A binder to this bacterial GlcG/HbpS family heme-binding protein had to cover a largely helical patch of phenylalanine and aliphatic side chains while accommodating the charged groups and exposed backbone beside them. Changes in binding were judged by how a predictive model scored each interface, so both structures and outcomes were computed rather than measured.

Target sequence: MTLTLNDADRIADGCIAKARELGLQPLTVVILDAGAHYLVLKREDGAGFLRHQMAHAKAFGALGFGKGTRFFAEQSARNPQVVANMIAAIDGELFPSPGGVLVLDAEGRVAGAIGVSGDLGDRDEAAALGGIEAAGFAAATGGSA

Starting binder sequence: SLSPEERRAKMVAMAQFFYYMKKAEPVTREQIRSFVRFFMPDATPEDIQTFLDTLRELGADEAVVRLFEEVAREVLG

Co-folded model of the target and the binder:
């Protein structure tokens, strides 16, 4: 299955609610469906000018590789030039920081992805997880089990 | 508007990324499908050949190379 607009709205609102609970910097949230179509872009008041590009790259890169962006954050430390060259090759459509999370349906299939930017990557990811969980979906961050 | 050299360099970079990121994990058809669909939607047969040649040069298992080729053909038509 793939995320609907209604699903994406619930996830995004839950993400922002979690961010306010945790006292995060203003966030930008992008949600893509399983085909990488935009469903939601929400920018909190005061969020940085180009955070939508970073949020998109987190969501899109996660879909393209099938791993949440925490995976790439870990790999950047081990293979920095390989990761940098890939990012250049795909015109920045992957951002190797936590905050890009796969949204999974009840059968564990990828239904879409959320990308969050505005605070530290770990905190962006925590807000994303809060939104996904509140909407009743499972998440894959790409981190080590 | 990319030159042939730039296209080759992009394919080499993507193949290196695929190889090193998947080195410790099984490669599945679905992972290849997503990679091709989202990162290489406009790849030509020559682009795919560059990618596959790079995987072979890096020492990728021939089974993986053939699986990538098969799935890329399915995705790109």
């Amino acid at each position: 299955m793939t995320l609907t607009l209604n699903d994406a709205d619930r996830i995004a609102d839950g993400c922002i609610a979690k961010a306010r609970e945790l006292g995060l910097q203003p966030l930008t949230v992008v949600i893509l469906d399983a085909g990488a179509h935009y469903l939601v872009l929400k920018r909190e008041d005061g969020a940085g000018f180009l955070r939508h590009q970073m949020a998109h790259a987190k969501a899109f890169g996660a879909l393209g590789f099938g791993k949440g962006t925490r995976f790439f954050a870990e790999q950047s430390a081990r293979n920095p030039q390989v990761v940098a060259n890939m990012i250049a090759a795909i015109d920045g459509e992957l951002f190797p920081s936590p905050g890009g999370v796969l949204v999974l349906d009840a059968e564990g299939r990828v239904a879409g992805a959320i990308g969050v930017s505005g605070d530290l990557g770990d905190r962006d990811e925590a807000a994303a997880l809060g939104g996904i969980e509140a909407a009743g979906f499972a998440a894959a961050t790409g981190g080590s089990a | 508007s990319l030159s042939p050299e730039e296209r080759r360099a992009k394919m080499v970079a993507m193949a290196q990324f695929f190889y090193y990121m998947k080195k410790a994990e099984p490669v599945t058809r679905e992972q290849i499908r997503s990679f091709v669909r989202f990162f290489m939607p406009d790849a030509t047969p020559e682009d795919i050949q560059t990618f596959l040649d790079t995987l072979r040069e890096l020492g990728a298992d021939e089974a993986v190379v053939r699986l990538f080729e098969e799935v890329a053909r399915e995705v790109l038509g």

The starting binder met the site with its first two helices and the loop between them. It served as the first reference, and any variant that scored above the current reference replaced it.

## Variant 1

K22F+E25L was predicted to bind much more weakly than the reference. Binder E25, in the loop, had formed a salt bridge with target K67, whereas leucine lay against target F71. On helix 1, F22 kept the lysine's contact with target F65 and added K67 and F71. The extra nonpolar contact apparently could not replace the charge pair.

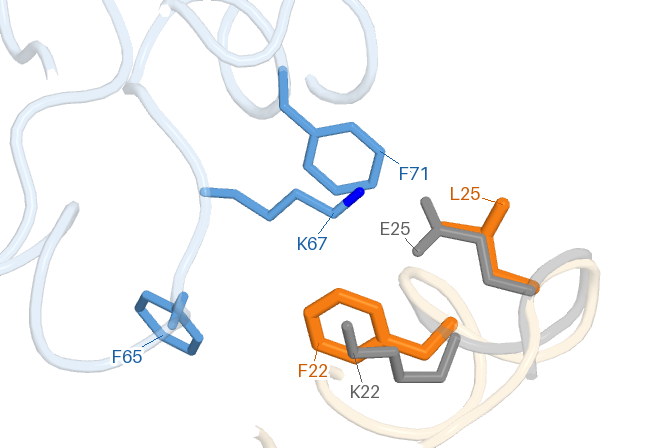
K22F+E25L beside target F65, K67 and F71, with old side chains gray, new ones orange and target residues blue. In every panel, a dashed line is a polar contact in that particular model; a bond that most other predictions lack is treated as absent in the text.

## Variant 2

Y20V+V27F scored above the reference and replaced it. On helix 1, V20 retained the contact with target V82 and added N79. In the loop, where valine had found no steady partner, F27 reached target K67, and binder Q31 gained a hydrogen bond to the backbone of target G66. The ring may have settled the loop against the lysine's hydrocarbon stem, although neither mutation was tested alone.

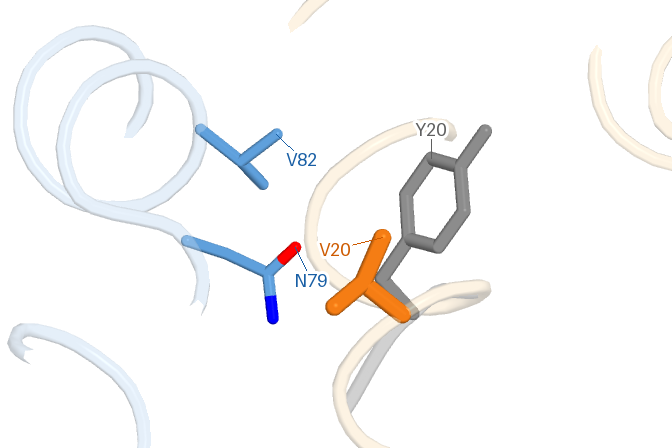
Y20V beside target N79 and V82.

## Variant 3

With F27S+F39L, the modelled interaction got much weaker. Serine lost the loop's ring contact with target K67. On helix 2, L39 still met target G64, F65 and I90 but no longer reached F60. Both smaller side chains probably left nonpolar surface uncovered.

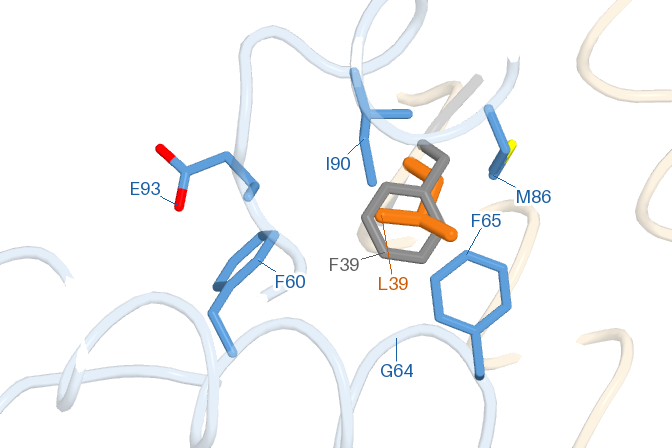
F39L among target F60, G64, F65, M86, I90 and E93.

## Variant 4

F17Y+F39L scored far below the reference. Y17, on helix 1, kept target F65, F72, V82, V83 and M86 as neighbours, and L39 also kept all its partners, so the contacts did not explain the decline. A hydroxyl buried in a nonpolar pocket, or a looser fit by leucine, could have been responsible.

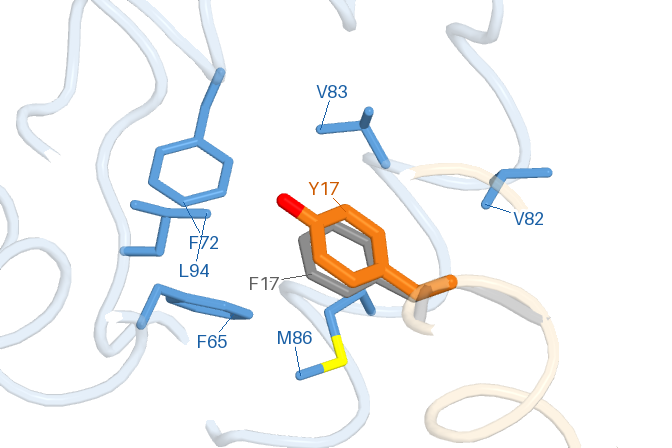
F17Y among target F65, F72, V82, V83, M86 and L94.

## Variant 5

F17Y+M21Q+Q31S was predicted to weaken binding greatly, and no reliable pose emerged. In the reference, binder F17 had filled the nonpolar pocket, M21 had lain against target F71 and Q75, and Q31 had bonded to the backbone of target G66. Added polarity on helix 1 and serine's shorter reach were both plausible costs.

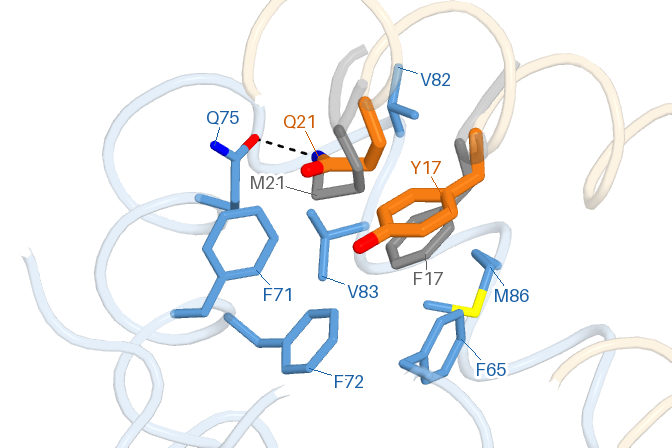
F17Y+M21Q near target F65, F71, F72, Q75, V82 and M86.

## Variant 6

A13E+F38L scored far below the reference and could not be placed with confidence. Binder A13 had sat against target N85, while F38, on helix 2, had covered target G35, A36, F60 and G64. Glutamate may have crowded a close approach, and leucine may have matched the glycine-rich surface less well than a flat ring.

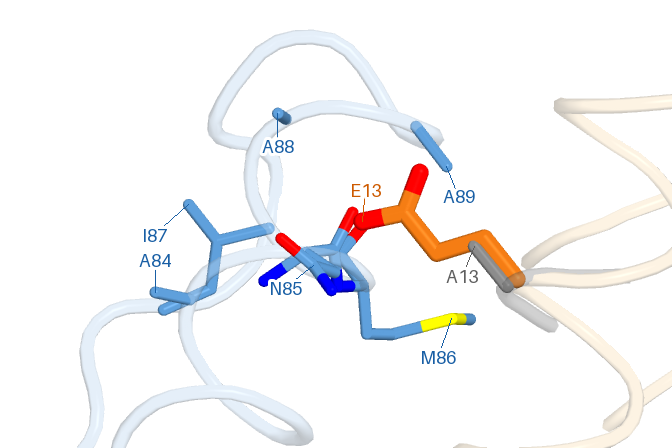
A13E laid onto the reference pose, near target N85, M86 and A89.

## Variant 7

V12L+A24E+E25D was predicted to boost binding and became the reference. Binder L12, like the valine, made no steady contact. At the end of helix 1, E24 exchanged alanine's contact with target F71 for a glancing approach to R78, while D25 preserved the salt bridge to target K67. Elsewhere, binder K10 paired with target D91, and binder F27 reached target F71. Two acids near two basic target residues may have helped, but the separate contributions were unresolved.

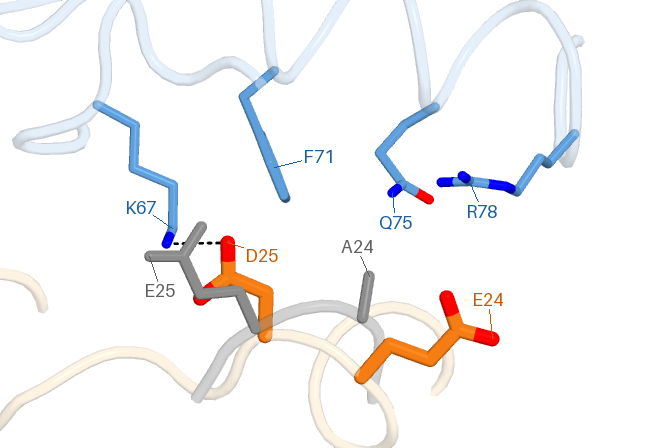
A24E+E25D beside target K67, F71, Q75 and R78.

## Variant 8

The modelled interaction got much weaker with E24R+D25T+F27Y, leaving no dependable pose. These mutations removed the acid paired with target K67, put a positive charge near target R78 and added a hydroxyl to the ring that had touched target F65, K67 and F71. Lost charge complementarity was a likely contributor.

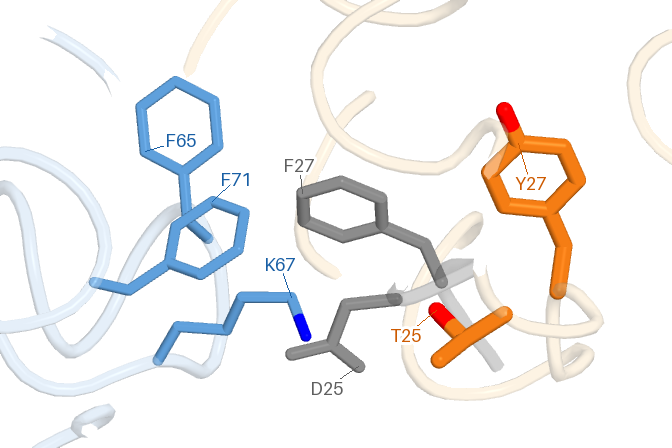
D25T+F27Y laid onto the reference pose, beside target F65, K67 and F71.

## Variant 9

Y19F+V65I+L67E was predicted to bind more weakly. None of these binder positions, on helices 1 and 4, touched the target steadily before or after. Binder F27 lost target F71 while other contacts appeared, so the interface offered no clear explanation.

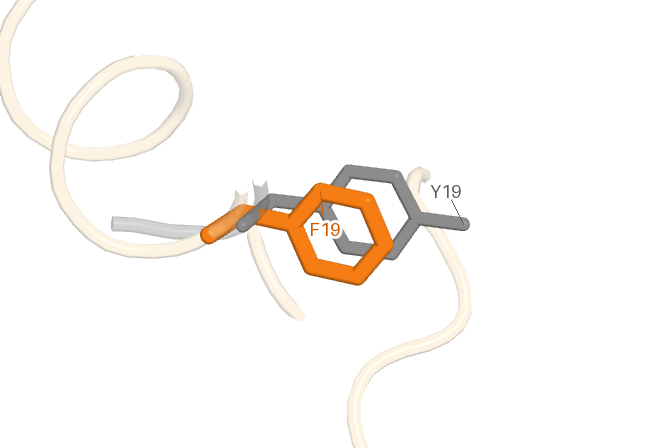
Y19F, with no target residue close enough to be drawn.

## Variant 10

D25N+F27M was predicted to diminish binding. Neutral N25 still touched target K67 but lost the salt bridge and the contact with F71. M27 retained only target F65, giving up K67 and F71. The loop seemed to benefit from its charge, its broad ring, or both.

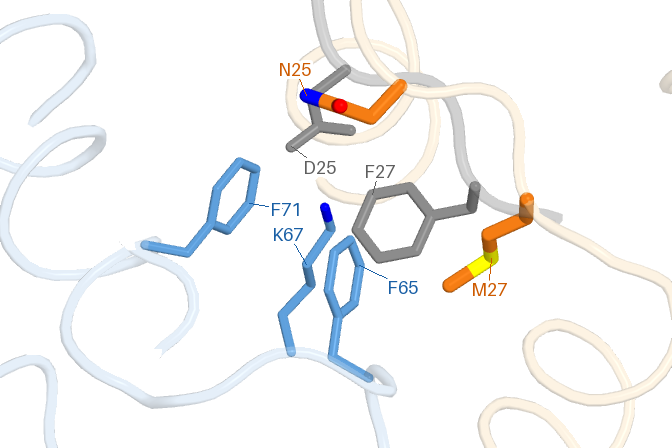
D25N+F27M beside target F65, K67 and F71.

## Variant 11

A13R+F27Q+F35Q scored far below the reference, with no trustworthy pose. Binder F35, on helix 2, had rested on target F65 and M86 and shared a backbone hydrogen bond with target G64. Replacing both it and F27 with amides presumably stripped nonpolar cover from target F65, and arginine may have been too bulky beside target N85.

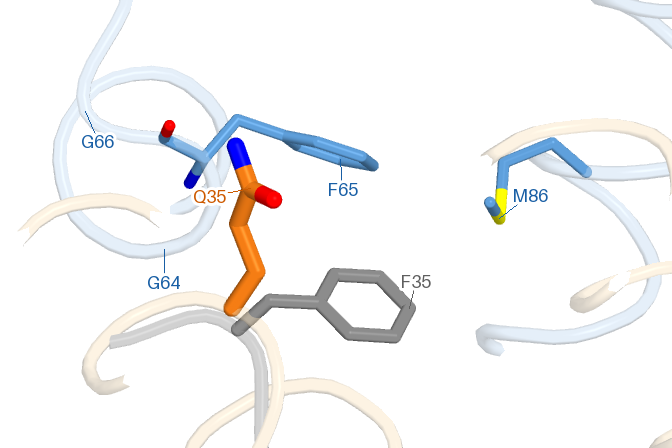
F35Q laid onto the reference pose, near target G64, F65, G66 and M86.

## Variant 12

D25Q+F27T+F39H was predicted to bind much more weakly. Q25 made a hydrogen bond to target K67 in place of the salt bridge, T27 lost steady contact, and binder Q31 released target G66. H39 traded target F65 for M86, placing a polar ring in hydrophobic surroundings. Both the loop and helix 2 may have suffered.

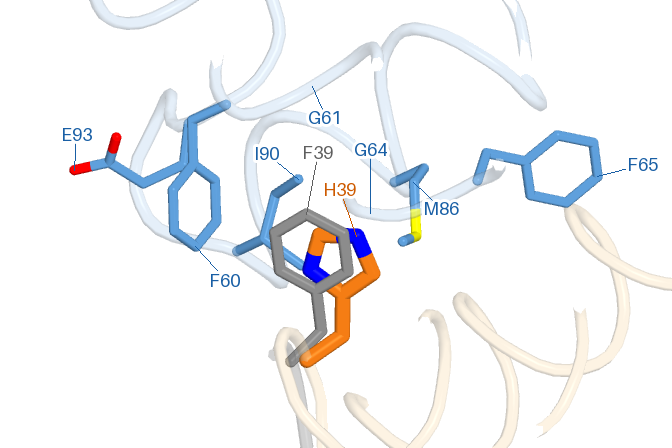
F39H among target F60, G64, F65, M86 and I90.

## Variant 13

With M21H+F27L+F38W, the modelled interaction became far weaker. H21 kept target F71 but lost Q75, and the larger W38 exchanged target L63 for G35. L27 held none of the phenylalanine's contacts, suggesting that hydrophobicity alone was insufficient at that loop position.

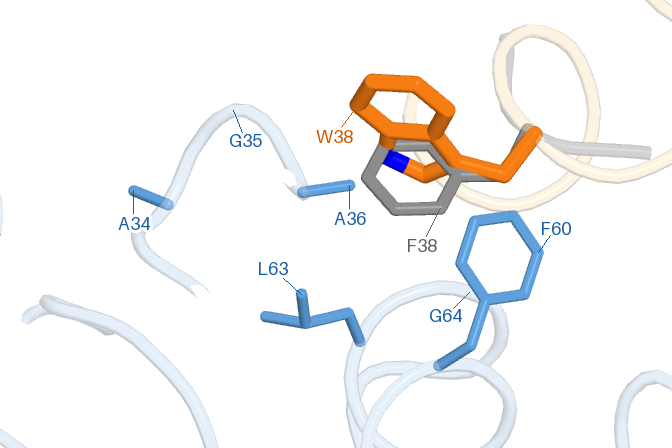
F38W beside target A34, G35, A36, F60, L63 and G64.

## Variant 14

K10N+S34Y was predicted to diminish binding sharply, and its pose was uncertain. Binder K10 had touched target A89 and paired with D91, while S34, on helix 2, had hydrogen-bonded to the backbone of target L63 and G64. Tyrosine probably could not fit where serine approached so closely, though the loss of lysine could also have mattered.

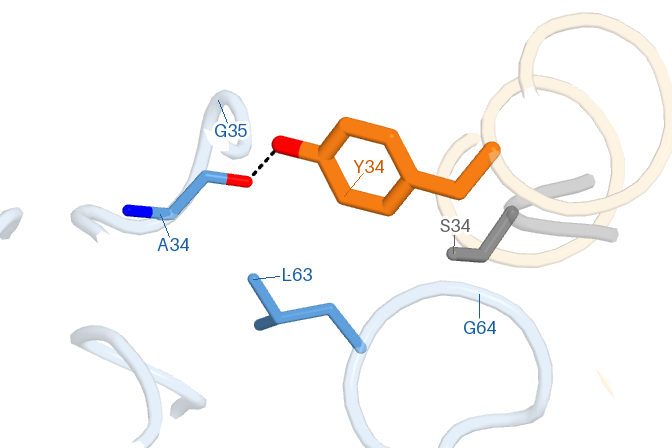
S34Y beside target A34, G35, L63 and G64.

## Variant 15

Q16L+F38D scored far below the reference and yielded no reliable complex. Binder Q16 had only grazed target V82, whereas F38 had covered target A36, F60, L63 and G64. Aspartate was the likelier liability, since burying a carboxylate without a partner is costly.

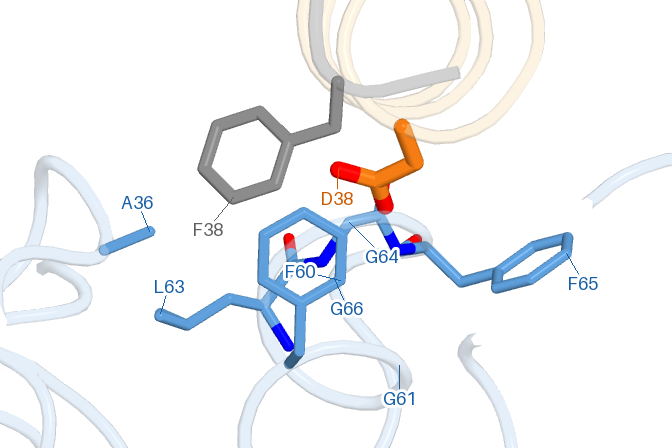
F38D laid onto the reference pose, near target A36, F60, L63 and G64.

## Variant 16

K22N+Q49R+A60E was predicted to bind more tightly and became the reference. These binder positions, on helix 1, helix 3 and a loop, made no steady target contact before or after, so any effect was presumably indirect. Binder F17, M21 and E24 gained target V83, F72 and F71, respectively, while the losses included the salt bridge from binder K10 to target D91.

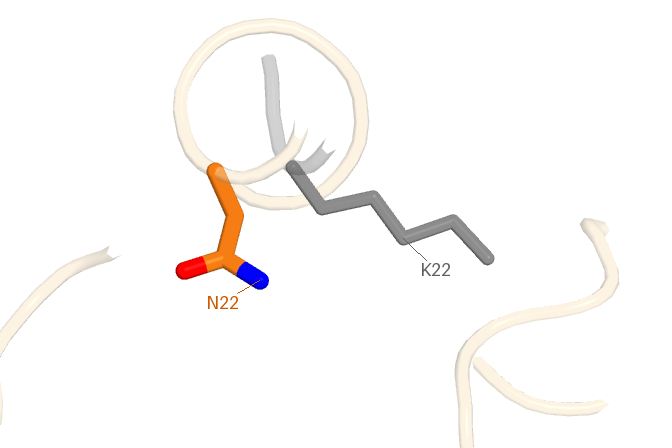
K22N, with no target residue close enough to be drawn.

## Variant 17

K10E+F27G+F39Y was predicted to weaken binding severely, and the binder could not be positioned reliably. Glycine removed the ring that had lain on target F65 and K67, tyrosine added a hydroxyl where F39 had met target F60, G64, F65 and I90, and E10 reversed a charge near target D91. Any of these could have contributed.

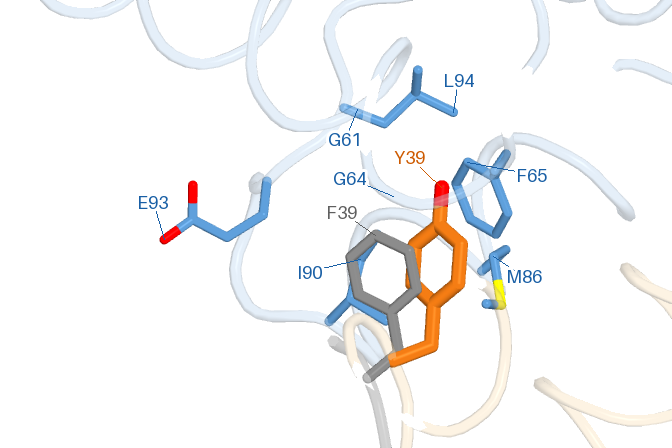
F39Y laid onto the reference pose, near target G64, F65, M86 and I90.

## The resulting design

Variant 16 was the best design overall and was predicted to bind far more tightly than the start, with a confidently modelled interface. It carried V12L+Y20V+K22N+A24E+E25D+V27F+Q49R+A60E.

Final binder sequence: SLSPEERRAKMLAMAQFFYVMNKEDPFTREQIRSFVRFFMPDATPEDIRTFLDTLRELGEDEAVVRLFEEVAREVLG

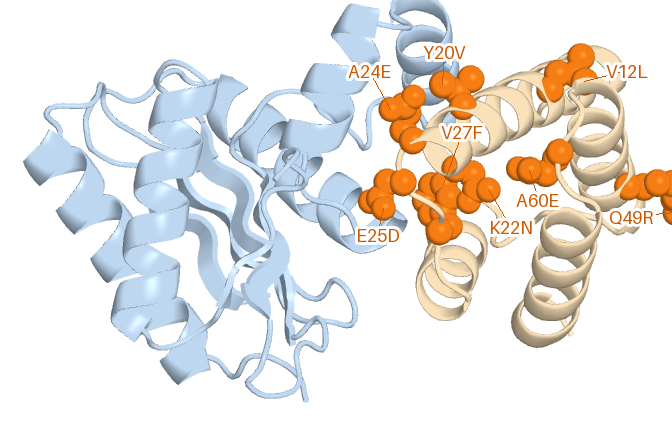
The final complex, with the target pale blue, the binder pale orange and side chains that differ from the start as orange spheres.

Because mutations always came in groups, preferences at single positions remained inferences. The predictions favored phenylalanines at binder positions 17, 35, 38 and 39, covering the target surface around F60, G64, F65 and M86, with binder V20 and M21 extending the nonpolar face. In the loop they favored F27 against target F65 and K67. At the edge they favored acids, with binder D25 paired to target K67 and binder E24 to target R78, along with Q31 and a small S34 able to hydrogen-bond to the target backbone.

The predictions disfavored variants that neutralized binder position 25, replaced F27, or put bulky residues at 13 or 34. They also disfavored those that altered the central phenylalanines, even to leucine, tyrosine or tryptophan.